# Side-chain replacements in a nanobody against a four helix bundle protein

The target is a four helix bundle protein from Pseudoalteromonas.

Target sequence: MFQLTGYVMRFEDLRVWQRSADLACEIYLHFKQSKEFGLKDQITRSALSISSNIAEGYERITPKDYIRFLSYSKGSCGELRSQIYIALKIGEVDTTKATEWVEETRELSRMISALMKSIDAWE

Starting nanobody sequence: QLQLVESGGGLVQAGGSLRLSCTASGSLIFMGWFRQGPGKEREFVASIMPAKGSPYYVDSVKGRFTISRDNAKNTLYLQMNSLKSEDTAVYYCAALVFDGDDYYNHWGKGTRVTVSS

Predicted starting complex, target first:
């Protein structure tokens, strides 16, 4: 589907997008049957926002806009991590899964920061 | 792995034109040009953004420089018109690269542009 050698990459080729999309899918499927409608709506929105802002930033026409949308994505990592702790405390997710998700939000945040730093030189 | 090879630099009189080329081999996110003038830090000049190939320029070159890409040749160009003495610099082809786990900027060796009065 995508040509990686000798050509311009797309946001689908970025590890940070791929991992954020996978996390969003895991969260969506986990909460599919949840009757905690407020949390379900917020946590799935936050998870989707990580990958959505990465994709949107990639499609922007300036490096400054790219960094701005990446900063939004990083903010969503923090928001999601906070919501995962709440989900754990109310019994909507077990300790093992919550730990995995929390660590993934931290790793995604680090990857986003590294990308932002690399782009910073382009403005 | 990723290699960036610049050419096209030289000596030109103010008001003149030069066309820089950069051939890339390997995978990259987007490409552009930077320059380093005498006694100055390296600065951004122009880039081609990935999604639509949209050009982006620093204000000081806007309207005078045109960045373009030939996808068949995997070659980046910088057409420099109405050159001024302050454009004198070493021009570097650059790319934002993803190598599996890390994002980093990769730089060519540079090509010298000298604009004489």
């Amino acid at each position: 589907m995508f040509q990686l050698t000798g050509y311009v990459m797309r946001f689908e080729d970025l590890r940070v997008w791929q991992r954020s999309a996978d996390l969003a899918c895991e969260i969506y499927l986990h909460f599919k049957q949840s009757k905690e409608f407020g949390l379900k709506d917020q946590i799935t929105r936050s998870a989707l926002s990580i990958s959505s802002n990465i994709a949107e930033g990639y499609e922007r026409i300036t490096p400054k806009d790219y960094i701005r949308f990446l900063s939004y994505s990083k903010g969503s990592c923090g928001e999601l991590r906070s919501q995962i702790y709440i989900a754990l405390k109310i019994g909507e997710v077990d300790t093992t899964k919550a730990t995995e998700w929390v660590e993934e939000t931290r790793e995604l945040s680090r990857m986003i920061s590294a990308l932002m730093k690399s782009i910073d030189a382009w403005e | 792995q990723l290699q960036l090879v610049e050419s096209g630099g030289g000596l030109v009189q103010a008001g003149g034109s030069l066309r820089l080329s950069c051939t890339a081999s390997g995978s990259l996110i987007f490409m552009g040009w930077f320059r380093q003038g005498p006694g100055k830090e390296r600065e951004f000049v122009a880039s081609i953004m990935p999604a639509k190939g949209s050009p982006y320029y620093v204000d000081s070159v806007k309207g005078r420089f045109t960045i373009s890409r030939d996808n068949a040749k995997n070659t980046l160009y910088l057409q420099m018109n109405s050159l001024k003495s302050e454009d004198t610099a070493v021009y570097y082809c650059a790319a934002l690269v993803f190598d599996g786990d890390d994002y980093y900027n990769h730089w060519g060796k540079g090509t010298r542009v000298t604009v004489s009065s």

All structures and binding effects described here are computed predictions, not measurements.

## Step 1: Y56→Q

I'm considering ordering the binder's Y56→Q variant. Does it bind better or worse than the starting design?

Prediction: Worse; binding drops. Binder Y56 rests against target T62 and P63, whereas the glutamine variant cannot be placed reliably. This patch may need a broad aromatic face.

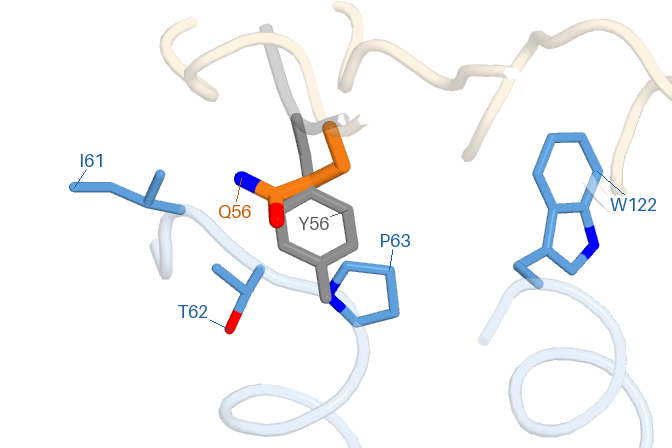
Y56→Q near target I61, T62, P63 and W122, with the old side chain gray, the new one orange and target residues blue. Dashes in these pictures mark polar contacts in a single prediction; a bond that most other predictions lack is treated as absent in the text.

## Step 2: M31→F and G32→W

Can M31→F with G32→W be regarded as beneficial for engaging the target?

Prediction: No, the pair is detrimental. Both original residues only graze target W122, and the variant has no dependable binding arrangement. Two large rings may crowd the nanobody's own structure, though neither can be blamed individually.

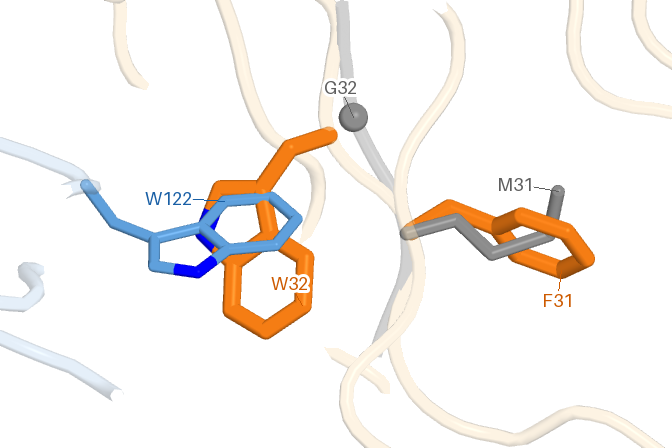
M31→F and G32→W, overlaid on the earlier design's pose beside target W122.

## Step 3: M31→Q

Good or bad for binding: M31→Q?

Prediction: Neither. Glutamine, like methionine, only brushes target W122. Binder P50 gains contact with target V8, while binder M49 leaves target I61, T62 and P63. The starting design remains the running best.

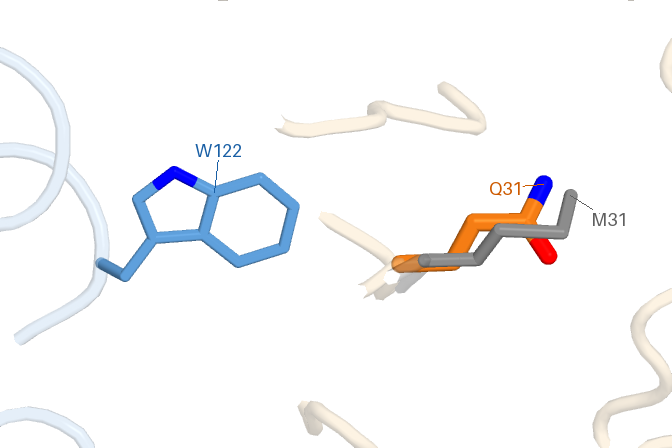
M31→Q beside target W122.

## Step 4: A95→P

Should I expect A95→P to leave binding intact, or change it?

Prediction: Change it, for the worse. Binder A95 hardly reaches target W122, and the variant's placement is uncertain. Proline removes a backbone hydrogen-bond donor and may distort the strand holding binder A94 against that tryptophan.

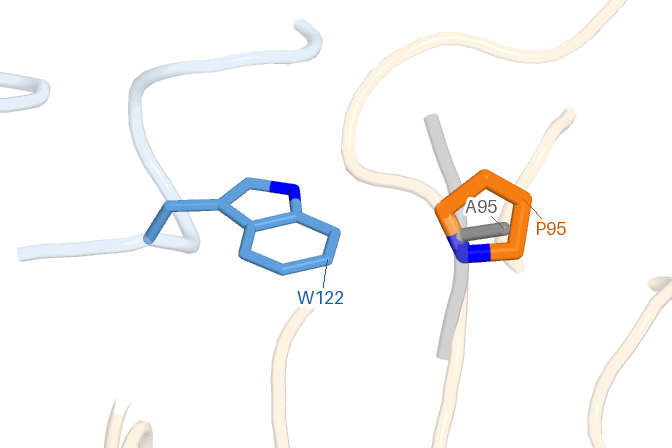
A95→P, overlaid on the earlier design's pose beside target W122.

## Step 5: F30→V and A95→M

If I order F30→V with A95→M, will it bind better or worse than the running best?

Prediction: Worse. Binder F30 lies against target Y66 and W122, while binder A95 is marginal to the interface. The variant gives no trustworthy pose. Losing the ring, adding bulk at 95, or both could be responsible.

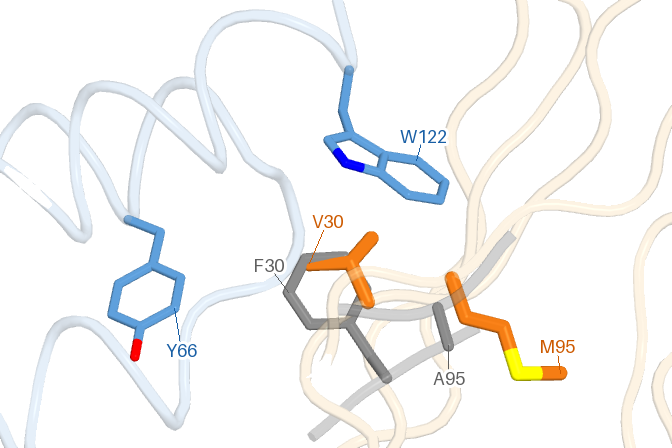
F30→V and A95→M with target Y66 and W122.

## Step 6: K52→N

Is K52→N beneficial for engagement of the target?

Prediction: Yes, it is beneficial. Lysine makes no steady contact, but asparagine hydrogen-bonds to the backbone of target E59. Binder A51 also gains contact with target Y58, and binder Y56 with target E123. Shedding a long, positive side chain near target R60 may matter as much as the new bond. K52→N is carried forward.

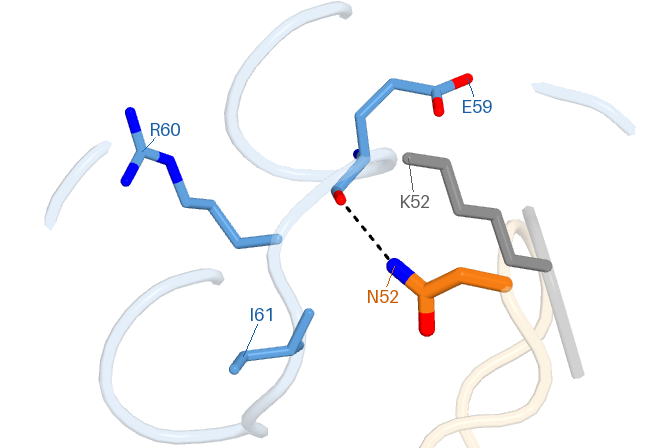
K52→N beside target E59, R60 and I61.

## Step 7: F30→Y and P50→V

Good or bad for binding: F30→Y together with P50→V?

Prediction: Good. Tyrosine keeps the ring's contacts with target Y66, I119 and W122 and adds P63. Valine gives up proline's contact with target Y58 and only skims V8.

Elsewhere, binder M49 moves from target I61 to Y58, binder L96 meets target W122, and binder D101 forms a salt bridge with target R15. Binder L28 loses backbone hydrogen bonds to target Y7 and M9. The gains plausibly outweigh the losses, but neither replacement can take sole credit. Both join the running best.

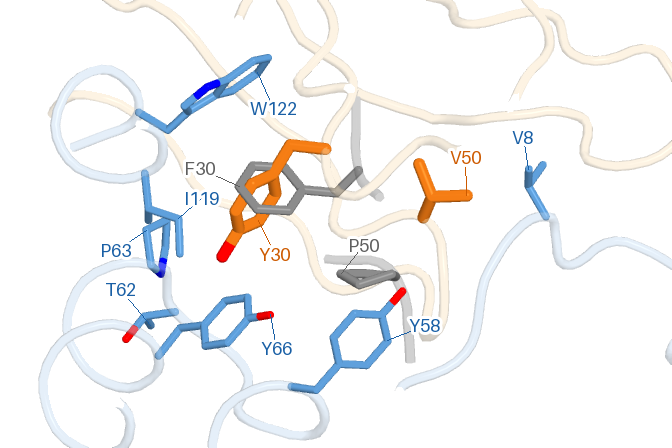
F30→Y and P50→V among target V8, Y58, P63, Y66, I119 and W122.

## Step 8: F98→V

Will F98→V leave binding intact, or change it?

Prediction: Change it, greatly for the better. Both side chains touch target M9 and L14, so the contacts do not explain the gain. Valine may fit this hydrophobic spot with less strain than a bulky ring. F98→V is kept.

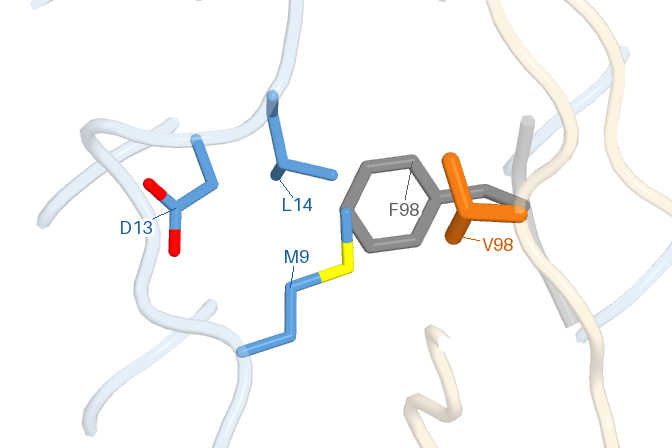
F98→V near target M9, D13 and L14.

## Step 9: Y103→F

I'm weighing an order for Y103→F. Does it bind better or worse than the running best?

Prediction: Neither, it's about the same. Both rings cover target A114 and L115, suggesting that the hydroxyl is dispensable. Binder F103 adds a hydrogen bond from its backbone to target S118 without evident benefit. The running best keeps tyrosine.

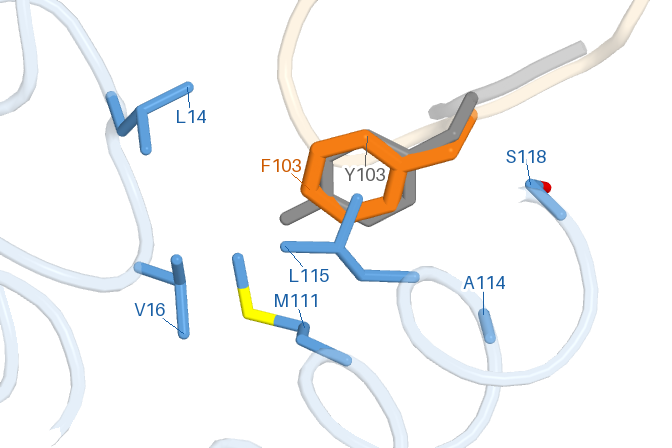
Y103→F with target M111, A114, L115 and S118.

## Step 10: Y103→R

Can Y103→R be counted as beneficial for binding?

Prediction: No, it is strongly detrimental. Arginine retains target L115 but loses A114, and binder D101 parts from target M111. A flexible, charged chain is probably a poor substitute for a ring on this nonpolar helix surface.

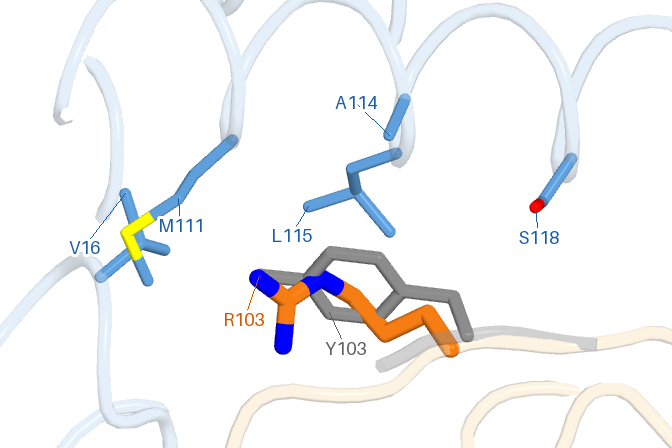
Y103→R with target V16, M111, A114 and L115.

## Step 11: N52→D

Good or bad for binding: N52→D?

Prediction: Neither good nor bad. In the running best, binder N52 now only grazes target Y58, E59 and R60. Aspartate has no lasting contact, and binder A51 loses target Y58. This suggests that the earlier gain owes more to removing lysine than to a particular hydrogen bond. Asparagine stays.

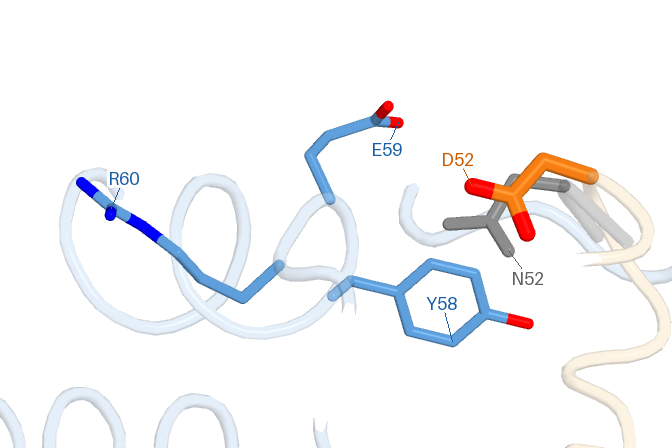
N52→D beside target Y58, E59 and R60.

## Step 12: D101→Q

Should I expect D101→Q to preserve binding, or change it?

Prediction: Preserve it. Glutamine gives up the salt bridge with target R15 but still lies against R15 and M111, and it hydrogen-bonds to target R19. One polar interaction may offset the other. The replacement is not kept.

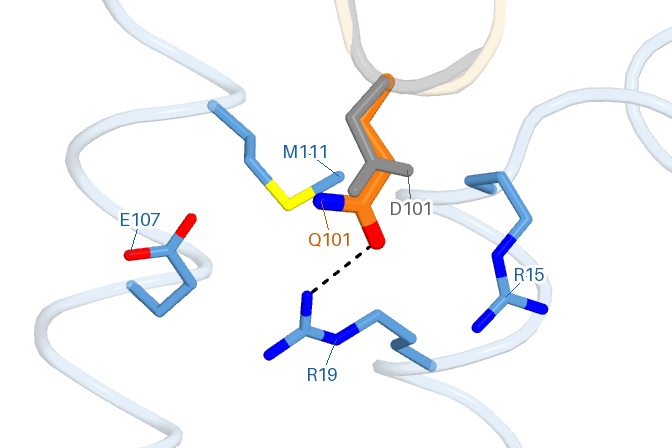
D101→Q among target R15, R19, E107 and M111.

## Step 13: Y30→H and V98→A

Suppose I order Y30→H with V98→A. Does it bind better or worse than the running best?

Prediction: Worse; binding drops. Histidine keeps target W122 but loses P63, Y66 and I119, while alanine keeps target M9 but loses L14. Binder Y103 also leaves target A114. New contacts from binder I29, N71 and L96 do not compensate. Either smaller side chain may leave hydrophobic surface poorly covered.

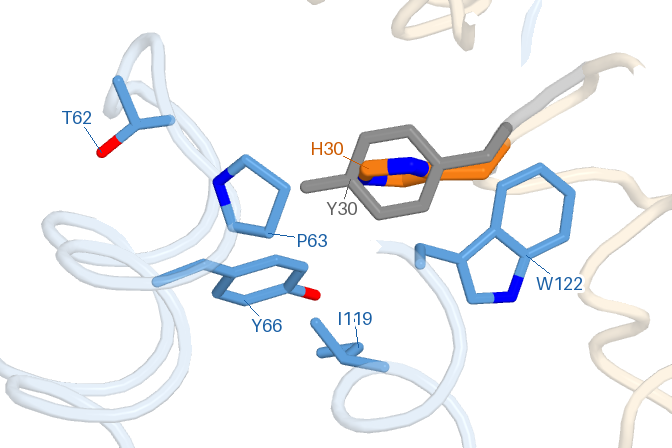
Y30→H with target P63, Y66, I119 and W122.

## Step 14: A51→Y

Does A51→Y benefit engagement of the target?

Prediction: No, it is inconsequential. Alanine touches only target Y58. Tyrosine also reaches target R10 and E59, hydrogen-bonding to the latter. The cost of stripping water from these charged groups may cancel the extra contact. Alanine stays.

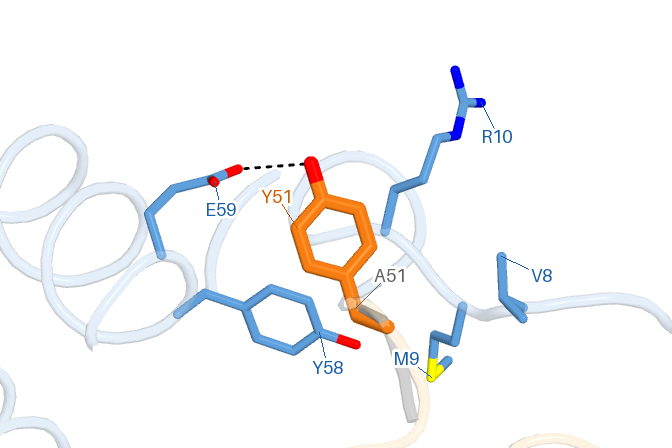
A51→Y near target R10, Y58 and E59.

## Step 15: A51→S and D101→N

Good or bad for binding: A51→S with D101→N?

Prediction: Neither. Serine preserves contact with target Y58, and asparagine keeps target M111 while losing the salt bridge to R15. Together with D101→Q, this suggests that the charge is optional. Neither replacement is carried forward.

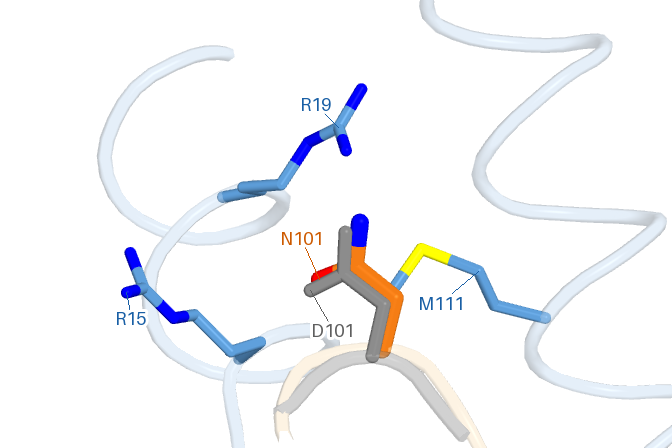
D101→N with target R15, R19 and M111.

## Step 16: S47→F

Is S47→F likely to leave binding intact, or change it?

Prediction: Leave it intact. Phenylalanine keeps serine's contact with target W122 and adds P63, and binder N71 and N105 gain contacts too. However, binder Y30 loses target P63 and Y66, and binder S54 loses target I61. The ring seems merely to redistribute packing, and serine stays.

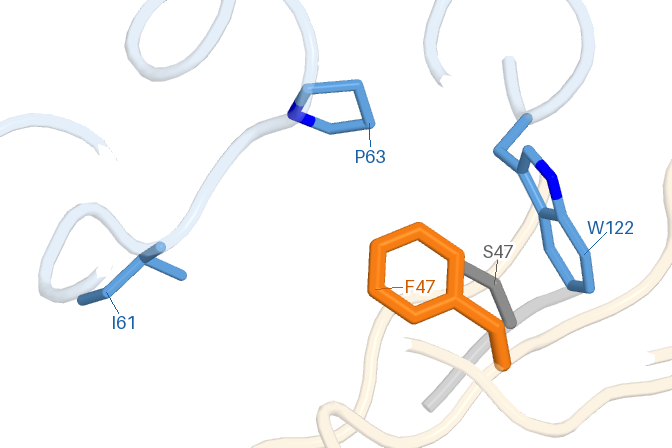
S47→F beside target I61, P63 and W122.

## Step 17: I29→N and A51→M

I'm deciding whether to order I29→N with A51→M. Does it bind better or worse than the running best?

Prediction: Far worse; binding drops sharply. Both positions still touch target Y58, and asparagine adds a hydrogen bond to it. The backbone of binder Y103 bonds to target S118, but binder S27 loses target M9 and binder L96 loses target I119. Since position 51 tolerates tyrosine and serine, burying a polar amide at 29 is the likelier cause, although that replacement is not tested alone.

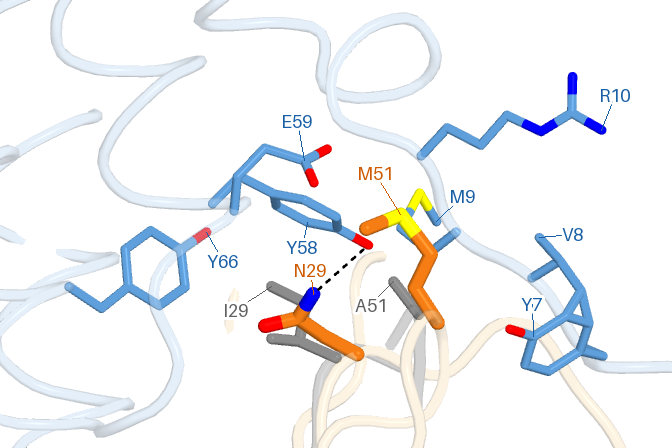
I29→N and A51→M among target V8, M9, Y58, E59 and Y66.

## The overall best design

The best design carries F30→Y, P50→V, K52→N and F98→V, and is predicted to bind far better than the start.

Final sequence: QLQLVESGGGLVQAGGSLRLSCTASGSLIYMGWFRQGPGKEREFVASIMVANGSPYYVDSVKGRFTISRDNAKNTLYLQMNSLKSEDTAVYYCAALVVDGDDYYNHWGKGTRVTVSS

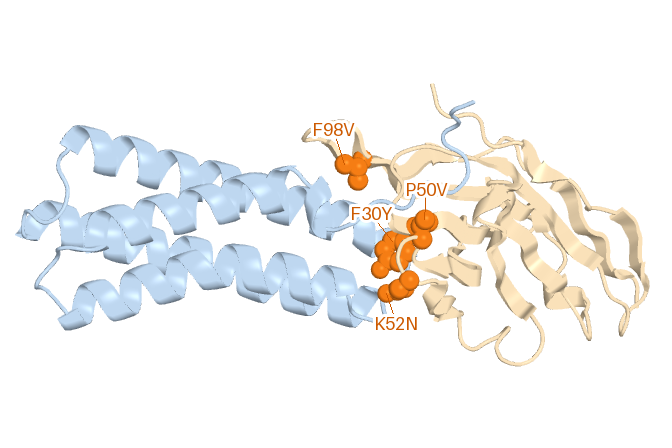
The final complex, with the target pale blue, the binder pale orange and side chains that differ from the start as orange spheres.

## What this target wants from a binder

The predictions favor well-fitted hydrophobic packing, especially around target W122, which binder Y30, F34, F44, S47, A94, L96 and N105 surround. They favor aromatic rings at three binder positions: tyrosine at 30 against target P63, Y66, I119 and W122, tyrosine at 56 against target T62 and P63, and tyrosine or phenylalanine at 103 over target A114 and L115.

Binder position 98 does best with valine against target M9 and L14, and position 29 probably needs a nonpolar side chain against target Y58. Asparagine or aspartate suits binder position 52, while valine at 50 is supported only alongside Y30. Binder positions 47, 51 and 101 tolerate some change, but extra contacts there bring no predicted gain.

The predictions argue against lysine at 52, glutamine at 56, proline at 95, phenylalanine at 98 and arginine at 103. Paired replacements also caution against shrinking the ring at 30 or putting large rings at both 31 and 32.